Student: The target is a MarR family transcriptional regulator from Cytophagia, or possibly one domain of it: MSDEEFDVMDELYFVQPFDYLIEELEMTASELKEVLRGLLKRGWIKCFYNMNDEVFEDQLDFENAFQDYYYLATKTGLLAHNGR

The starting binder is an antibody Fv: VH: QVQLVQSGAEVKKPGASVKVSCKASGYTRTNYYMNWVRQAPRQGLEWMGMIDTLYGGTRYAQKFKDRVTMTRDTSTSTVYMELSSLRSEDTAVYYCARLLYSGSRNNGDYWGQGTLVTVSS VL: DIVMTQTPLSLSVTPGQPASISCRSSESLDESDVNALLYWYLHKPGQPPQLLIYLVSFRFSGVPDRFSGSGSGTDFTLKISRVEAEDVGVYYCMQVLNMQITFGGGTKVEIK

In silico complex, binder last:
Amino acid sequence: MSDEEFDVMDELYFVQPFDYLIEELEMTASELKEVLRGLLKRGWIKCFYNMNDEVFEDQLDFENAFQDYYYLATKTGLLAHNGR
Amino acid sequence: QVQLVQSGAEVKKPGASVKVSCKASGYTRTNYYMNWVRQAPRQGLEWMGMIDTLYGGTRYAQKFKDRVTMTRDTSTSTVYMELSSLRSEDTAVYYCARLLYSGSRNNGDYWGQGTLVTVSS
Amino acid sequence: DIVMTQTPLSLSVTPGQPASISCRSSESLDESDVNALLYWYLHKPGQPPQLLIYLVSFRFSGVPDRFSGSGSGTDFTLKISRVEAEDVGVYYCMQVLNMQITFGGGTKVEIK
């Protein structure tokens, strides 16, 4: 887990929108997208349409909708985060 | 510095509604979830629900879901909690709170001063 | 509904002695692919609740290191290594799971 990945995971103990992460982490949208793509591919995060409704894999459109999603760390992701 | 300032104490009759406001001021880094928590006399703390202050989404405790409505006004940085069909057991101090959800040391935990709502005949 | 059970209901401690407060969830937390979050608050009369511990074991800024939190699954503990007069009040655990928040019933701590 890279330093950027660790910092993103540190903000995802609770479901948070993309705009929260941009402001909190001082990353560009392009940088954050790359980090989130990697975390999502590893199954370390999941996406939500809003604070309540999860985006399931058959509905997921990360490449086009990533700025509109909320994100939340998975148990597997937090185990990797805490084990670093 | 973030401060949460709530509206003043209210006295209501059974069957009425109450709407409590919570205004955020000071520097804030992002939108937050605003929570409402109450404490009745000689009772513990009880979570009522939360609102996403940026997009307006809500999540309510099951006990209150049919009687509570939470809203926000982004132009004034104010969140509202409305509780309807009031009963005497709704007499409590009502708090708004921005809770700490991040592992980062740069985040805070903020509570309003509390609003006493008294429901009596 | 999830119930968070705190024990003991009250605790009378000689100054300088340790204290331990337990918090237990009524439901299994292992059926979700996301973690439950656990917090400890101190509530003194006339003041809003004060955060002590967040995310199970992280001590909040300004909280003395005599406070520590631990636990996992359904069982969580707050420890005070040496109770001081300023530690008097009612302690609450608070759990966050599946976008729901639940407080424990509280533990009143007093000095003998």

Where do they meet?

Tutor: Structures and binding verdicts here all come from computation rather than experiment. Binder residues carry HC or LC, for heavy or light chain, and unprefixed residues are the target's. Numbering is sequential along each chain.

The site centres on target loop residues Y13, F14, V15 and M51, beside acidic helices. HC Y33, HC M50, HC Y101, LC V96 and LC M99 surround F14, while polar contacts reach D10, E11, D19, E24 and K75.

Student: Is the LC E31W candidate a better binder than the starting design?

Tutor: No, it's predicted to be poorer. The glutamate only grazes K75, whereas the tryptophan lies against F48 and L72 in a different pose. Reaching that hydrophobic patch may cost the original fit. The start remains the running best.

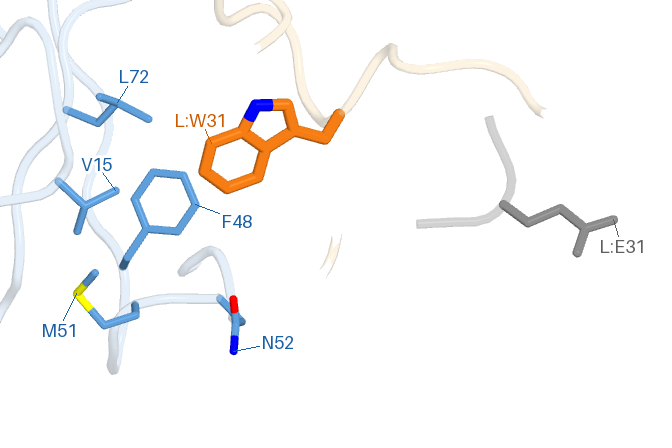
LC E31W near target F48 and L72, with the old binder laid onto the new pose, the old side chain gray, the new orange and target residues blue. The close-ups each come from a single predicted structure, whose polar contacts are dashed; the text goes by what most predictions agree on, which may be fewer bonds.

Student: Would you expect HC Y33W to loosen the binder's hold?

Tutor: Yes, the modelled hold loosens greatly. The tyrosine rests against F14 and M51 and hydrogen-bonds to the V15 backbone. Tryptophan keeps all that, adding packing with V15 and Y70 and a hydrogen bond to Q16. The contacts don't explain the drop, though the larger ring may be a strained fit.

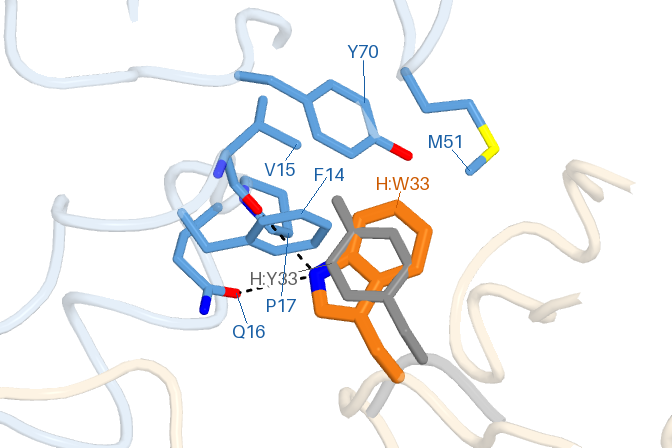
HC Y33W among target F14, V15, Q16, M51 and Y70.

Student: Does HC L54K + LC S32D retain less affinity than the running best?

Tutor: Yes, far less is predicted. HC 54 goes from brushing D19 to no stable contact, and LC 32 loses its backbone hydrogen bond to K75. The pose shifts, separating HC M50 from F14, and HC D52 and HC Y55 from Y70. This pair alone can't show which mutation is responsible.

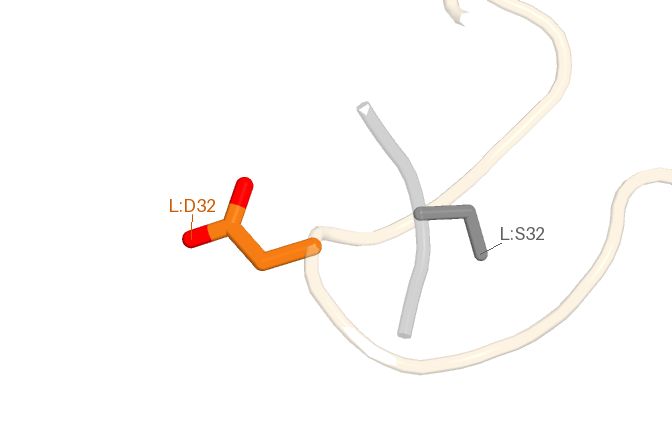
LC S32D, with no target residue close enough to draw.

Student: Is HC Y33L + LC M99L a better binder than the running best?

Tutor: No, it's computed to be much poorer. Both leucines still touch F14, but both positions lose M51, and HC 33 loses its hydrogen bond to V15. The bond from LC S32 to K75 also goes. Leucine is suitably hydrophobic but may lack the reach of tyrosine and methionine.

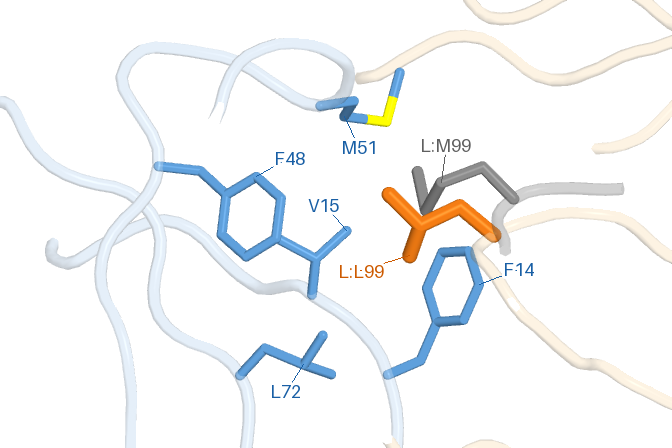
LC M99L near target F14, V15 and M51.

Student: Would HC N107D + LC S32N + LC V34S + LC N35Q loosen the hold?

Tutor: Yes, it's expected to loosen. HC 107 loses its hydrogen bond to E24, and LC 32 its backbone bond to K75. Serine at LC 34 gives up valine's packing against L72, while LC 35 stays on L78. LC D33 also trades its K46 salt bridge for other contacts. These losses plausibly add up.

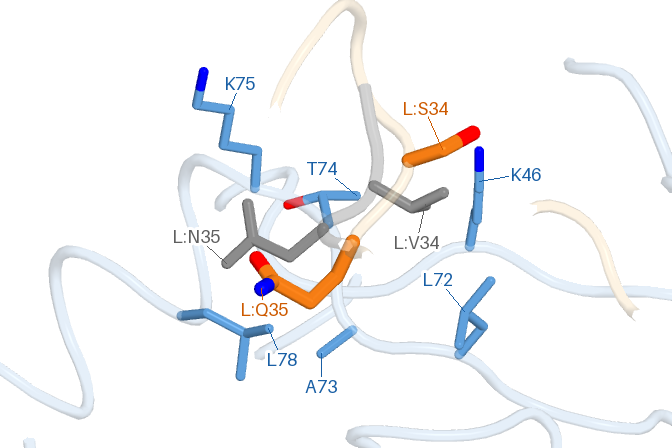
LC N35Q + LC V34S near target K46, L72, K75 and L78.

Student: Does LC N35V + LC L55Y retain less affinity?

Tutor: No, predicted affinity is about the same. Valine keeps the L78 contact and adds K75, while tyrosine takes leucine's place against Y13. Other contacts appear, including a salt bridge from HC R105 to E11, without a clear benefit. The mutations are tolerated but not carried forward.

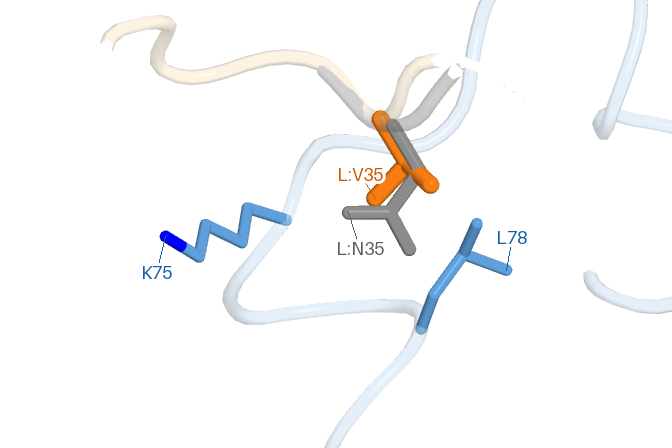
LC N35V beside target K75 and L78.

Student: Does HC S102P + HC S104P make a better binder?

Tutor: No, a far poorer one in the model. The serines' hydrogen bonds to E11 and D10 vanish, as does the backbone bond between HC G103 and D10. HC P104 meets F6, H81 and N82 in a shifted pose. Proline restricts the backbone and lacks an amide hydrogen, so the pair probably distorts this loop.

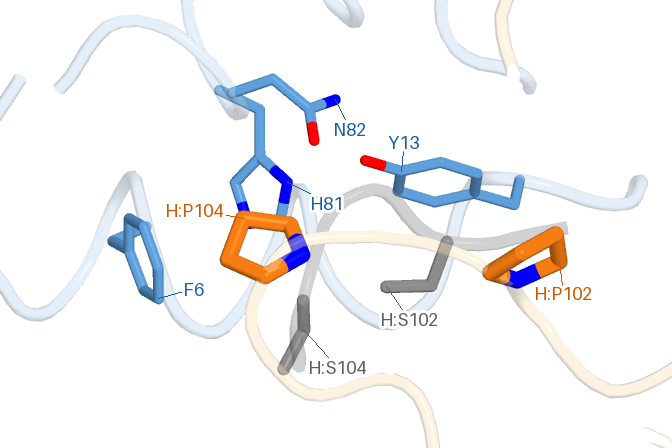
HC S104P + HC S102P near target F6, Y13, H81 and N82, with the old binder laid onto the new pose.

Student: Would you expect HC L54K alone to loosen the hold?

Tutor: No, it tightens the predicted hold and becomes the running best. Leucine hardly reaches D19, but lysine forms a salt bridge with it, apparently outweighing lost packing between HC Y55 and Y70. The earlier pair's drop therefore points to LC S32D, alone or in combination.

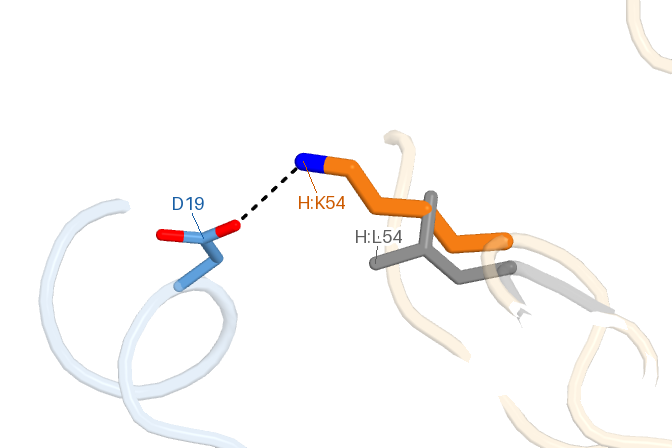
HC L54K beside target D19.

Student: Does HC G103V + HC N107S retain less affinity than the running best?

Tutor: No, it's computed to retain about the same. Valine replaces glycine's backbone bond to D10 with packing against D10 and Y13, and HC S104 loses its backbone bond to D10 too. HC 107 gives up only glancing contacts. Packing may offset the lost bonds, and the running best stands.

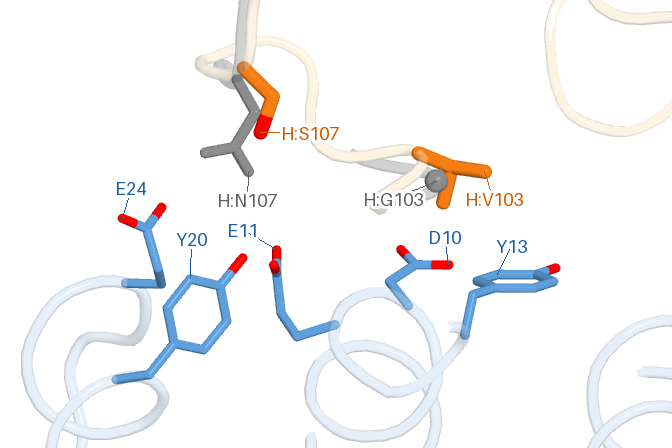
HC G103V + HC N107S near target D10, E11, Y13 and E24.

Student: Is HC Y55N + HC S102G + HC G103F + HC N107D a better binder?

Tutor: Yes, it's predicted to be better, and all four carry forward. HC F103 lies against D10 and Y13 while keeping the backbone bond to D10. HC 55 exchanges contacts with P17 and D19 for a hydrogen bond to Y70. HC 102 loses its bonds to D10 and E11, and HC 107 stays peripheral. Adding packing while preserving the backbone bond may help, but no mutation is isolated.

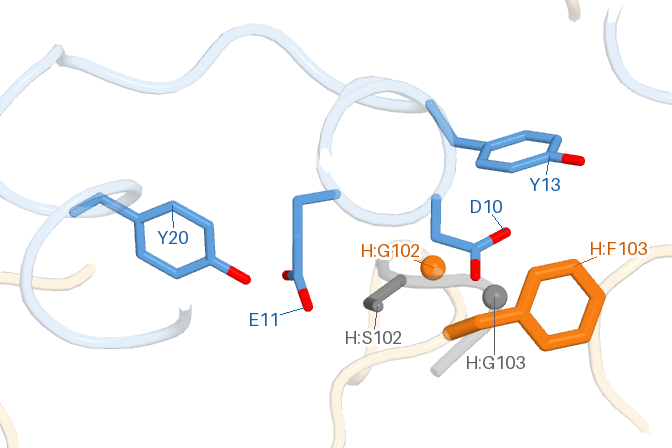
HC G103F + HC S102G near target D10, E11 and Y13.

Student: Would HC Y33V + HC M50I + HC S104H + HC R105Y loosen the hold?

Tutor: Yes, the computed hold loosens sharply. HC 33 loses M51 and the V15 hydrogen bond, and HC 50 loses F14. HC 104 swaps a bond to E24 for packing against E11, while HC 105 loses its faint contacts with target acids. The short, branched side chains may underfill the space around F14 and M51.

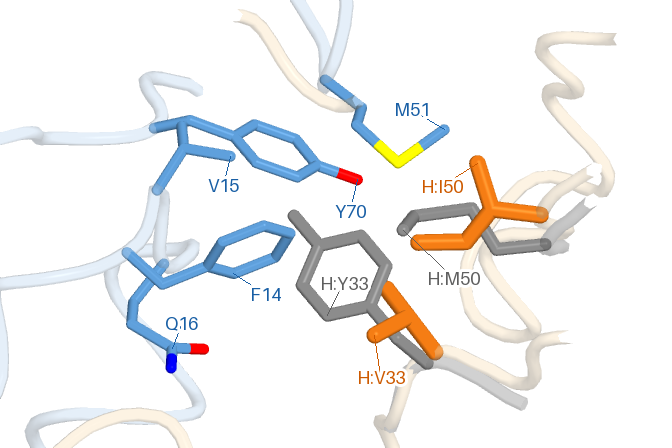
HC Y33V + HC M50I near target F14, V15 and M51.

Student: Does HC D52E + HC Y101G + LC V34D + LC L37F retain less affinity?

Tutor: Yes, much less, by prediction. HC 52 keeps its Y70 contacts, and LC 37 adds L78 to Y13. However, glycine at HC 101 removes a ring from F14, and aspartate at LC 34 loses valine's packing with K46 and L72. Lost hydrophobic packing is a plausible cause.

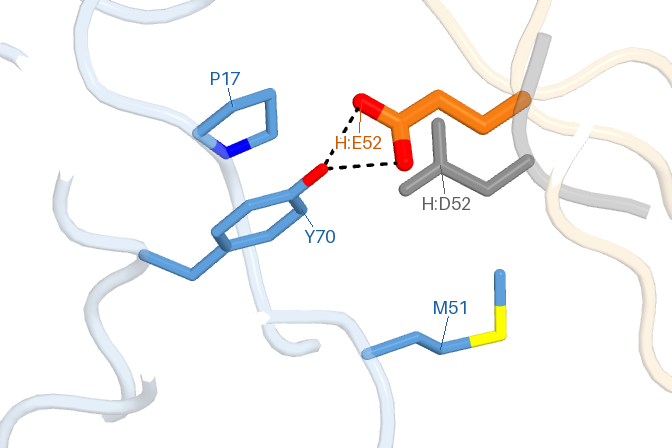
HC D52E near target P17, M51 and Y70.

Student: Is the HC N106K candidate a better binder than the running best?

Tutor: No, it's modelled as far poorer. The asparagine's backbone bonds to E24, whereas lysine forms salt bridges with D10 and E11. The pose shifts, and HC Y33 loses F14 and V15. The new charge pairs seem to come at the expense of central contacts.

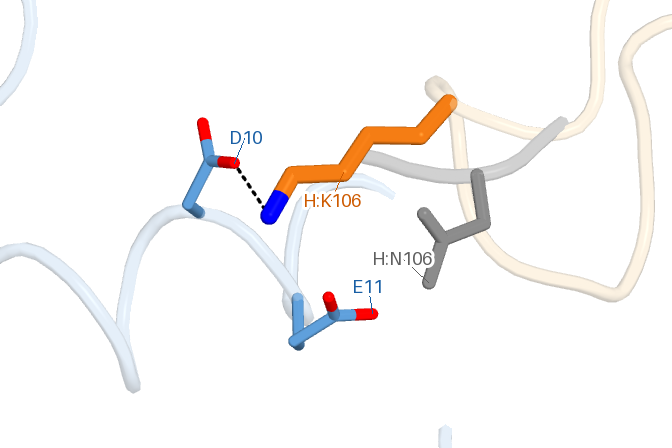
HC N106K near target D10 and E11, with the old binder laid onto the new pose.

Student: Would HC Y33F + HC N55F + HC F103I + LC L37R loosen the hold?

Tutor: Yes, a large loosening is predicted. HC F33 lacks tyrosine's hydroxyl and loses the V15 bond and F14 packing, lying against M51 and Y70 in a shifted pose. HC 55 leaves Y70, HC 103 leaves D10 and Y13, and LC 37 also leaves Y13. Too much changes to blame one mutation.

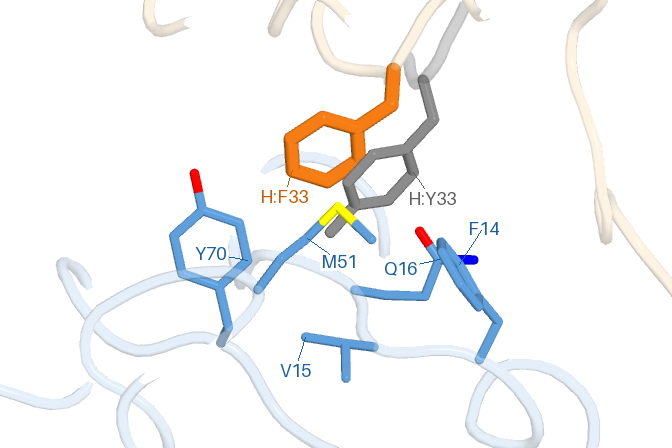
HC Y33F near target F14, V15, M51 and Y70.

Student: Does HC R29F + HC N106K retain less affinity than the running best?

Tutor: No, it's predicted to hold more, and both carry forward. HC 29 gives up Y20 and its E24 salt bridge, while HC N31 gains hydrogen bonds to E23 and the D19 backbone. HC 106 trades its backbone bond to E24 for a salt bridge with E26. Since HC N106K alone fares so badly, HC R29F makes the difference despite having no stable target contact. Removing the arginine may let the loops settle differently along the acidic helix.

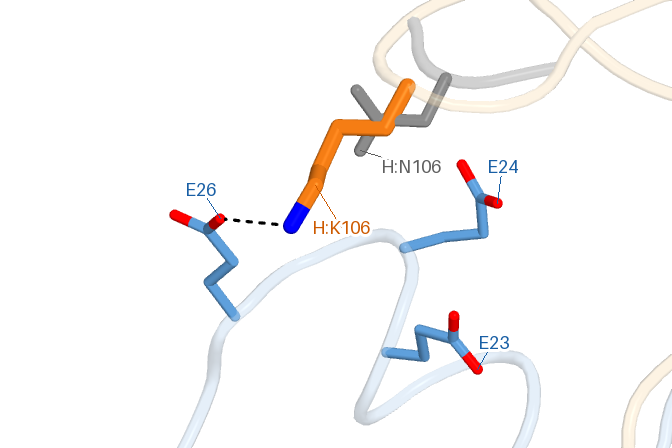
HC N106K near target E23, E24 and E26.

Student: Which design is best overall?

Tutor: The one carrying HC R29F + HC L54K + HC Y55N + HC S102G + HC G103F + HC N106K + HC N107D, with LC unchanged. Its interface is confidently modelled, and it's predicted to bind far better than the start: VH: QVQLVQSGAEVKKPGASVKVSCKASGYTFTNYYMNWVRQAPRQGLEWMGMIDTKNGGTRYAQKFKDRVTMTRDTSTSTVYMELSSLRSEDTAVYYCARLLYGFSRKDGDYWGQGTLVTVSS VL: DIVMTQTPLSLSVTPGQPASISCRSSESLDESDVNALLYWYLHKPGQPPQLLIYLVSFRFSGVPDRFSGSGSGTDFTLKISRVEAEDVGVYYCMQVLNMQITFGGGTKVEIK

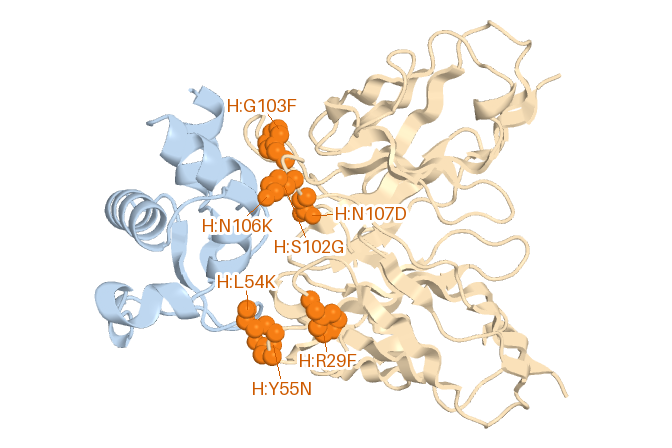
The final complex, with the target pale blue, the binder pale orange and side chains that differ from the start as orange spheres.

Student: What does this target want from a binder?

Tutor: The predictions favor a close hydrophobic fit around F14 and M51: tyrosines at HC 33 and HC 101, methionines at HC 50 and LC 99, and valine at LC 96. HC Y33 also bonds to the V15 backbone, and every candidate replacing it fares far worse, though only tryptophan is tested alone. Y13 is covered by leucines at LC 37 and LC 55, and by a phenylalanine at HC 103 that keeps its backbone bond to D10.

Around that core, they favor lysine at HC 54 for D19, hydrogen-bonding side chains at HC 52 and HC 55 for Y70, and a hydrophobic residue at LC 34. Lysine at HC 106 helps only alongside HC R29F. They disfavor paired prolines at HC 102 and HC 104, tryptophan at LC 31, probably aspartate at LC 32, shorter core side chains, and new contacts that displace the central fit.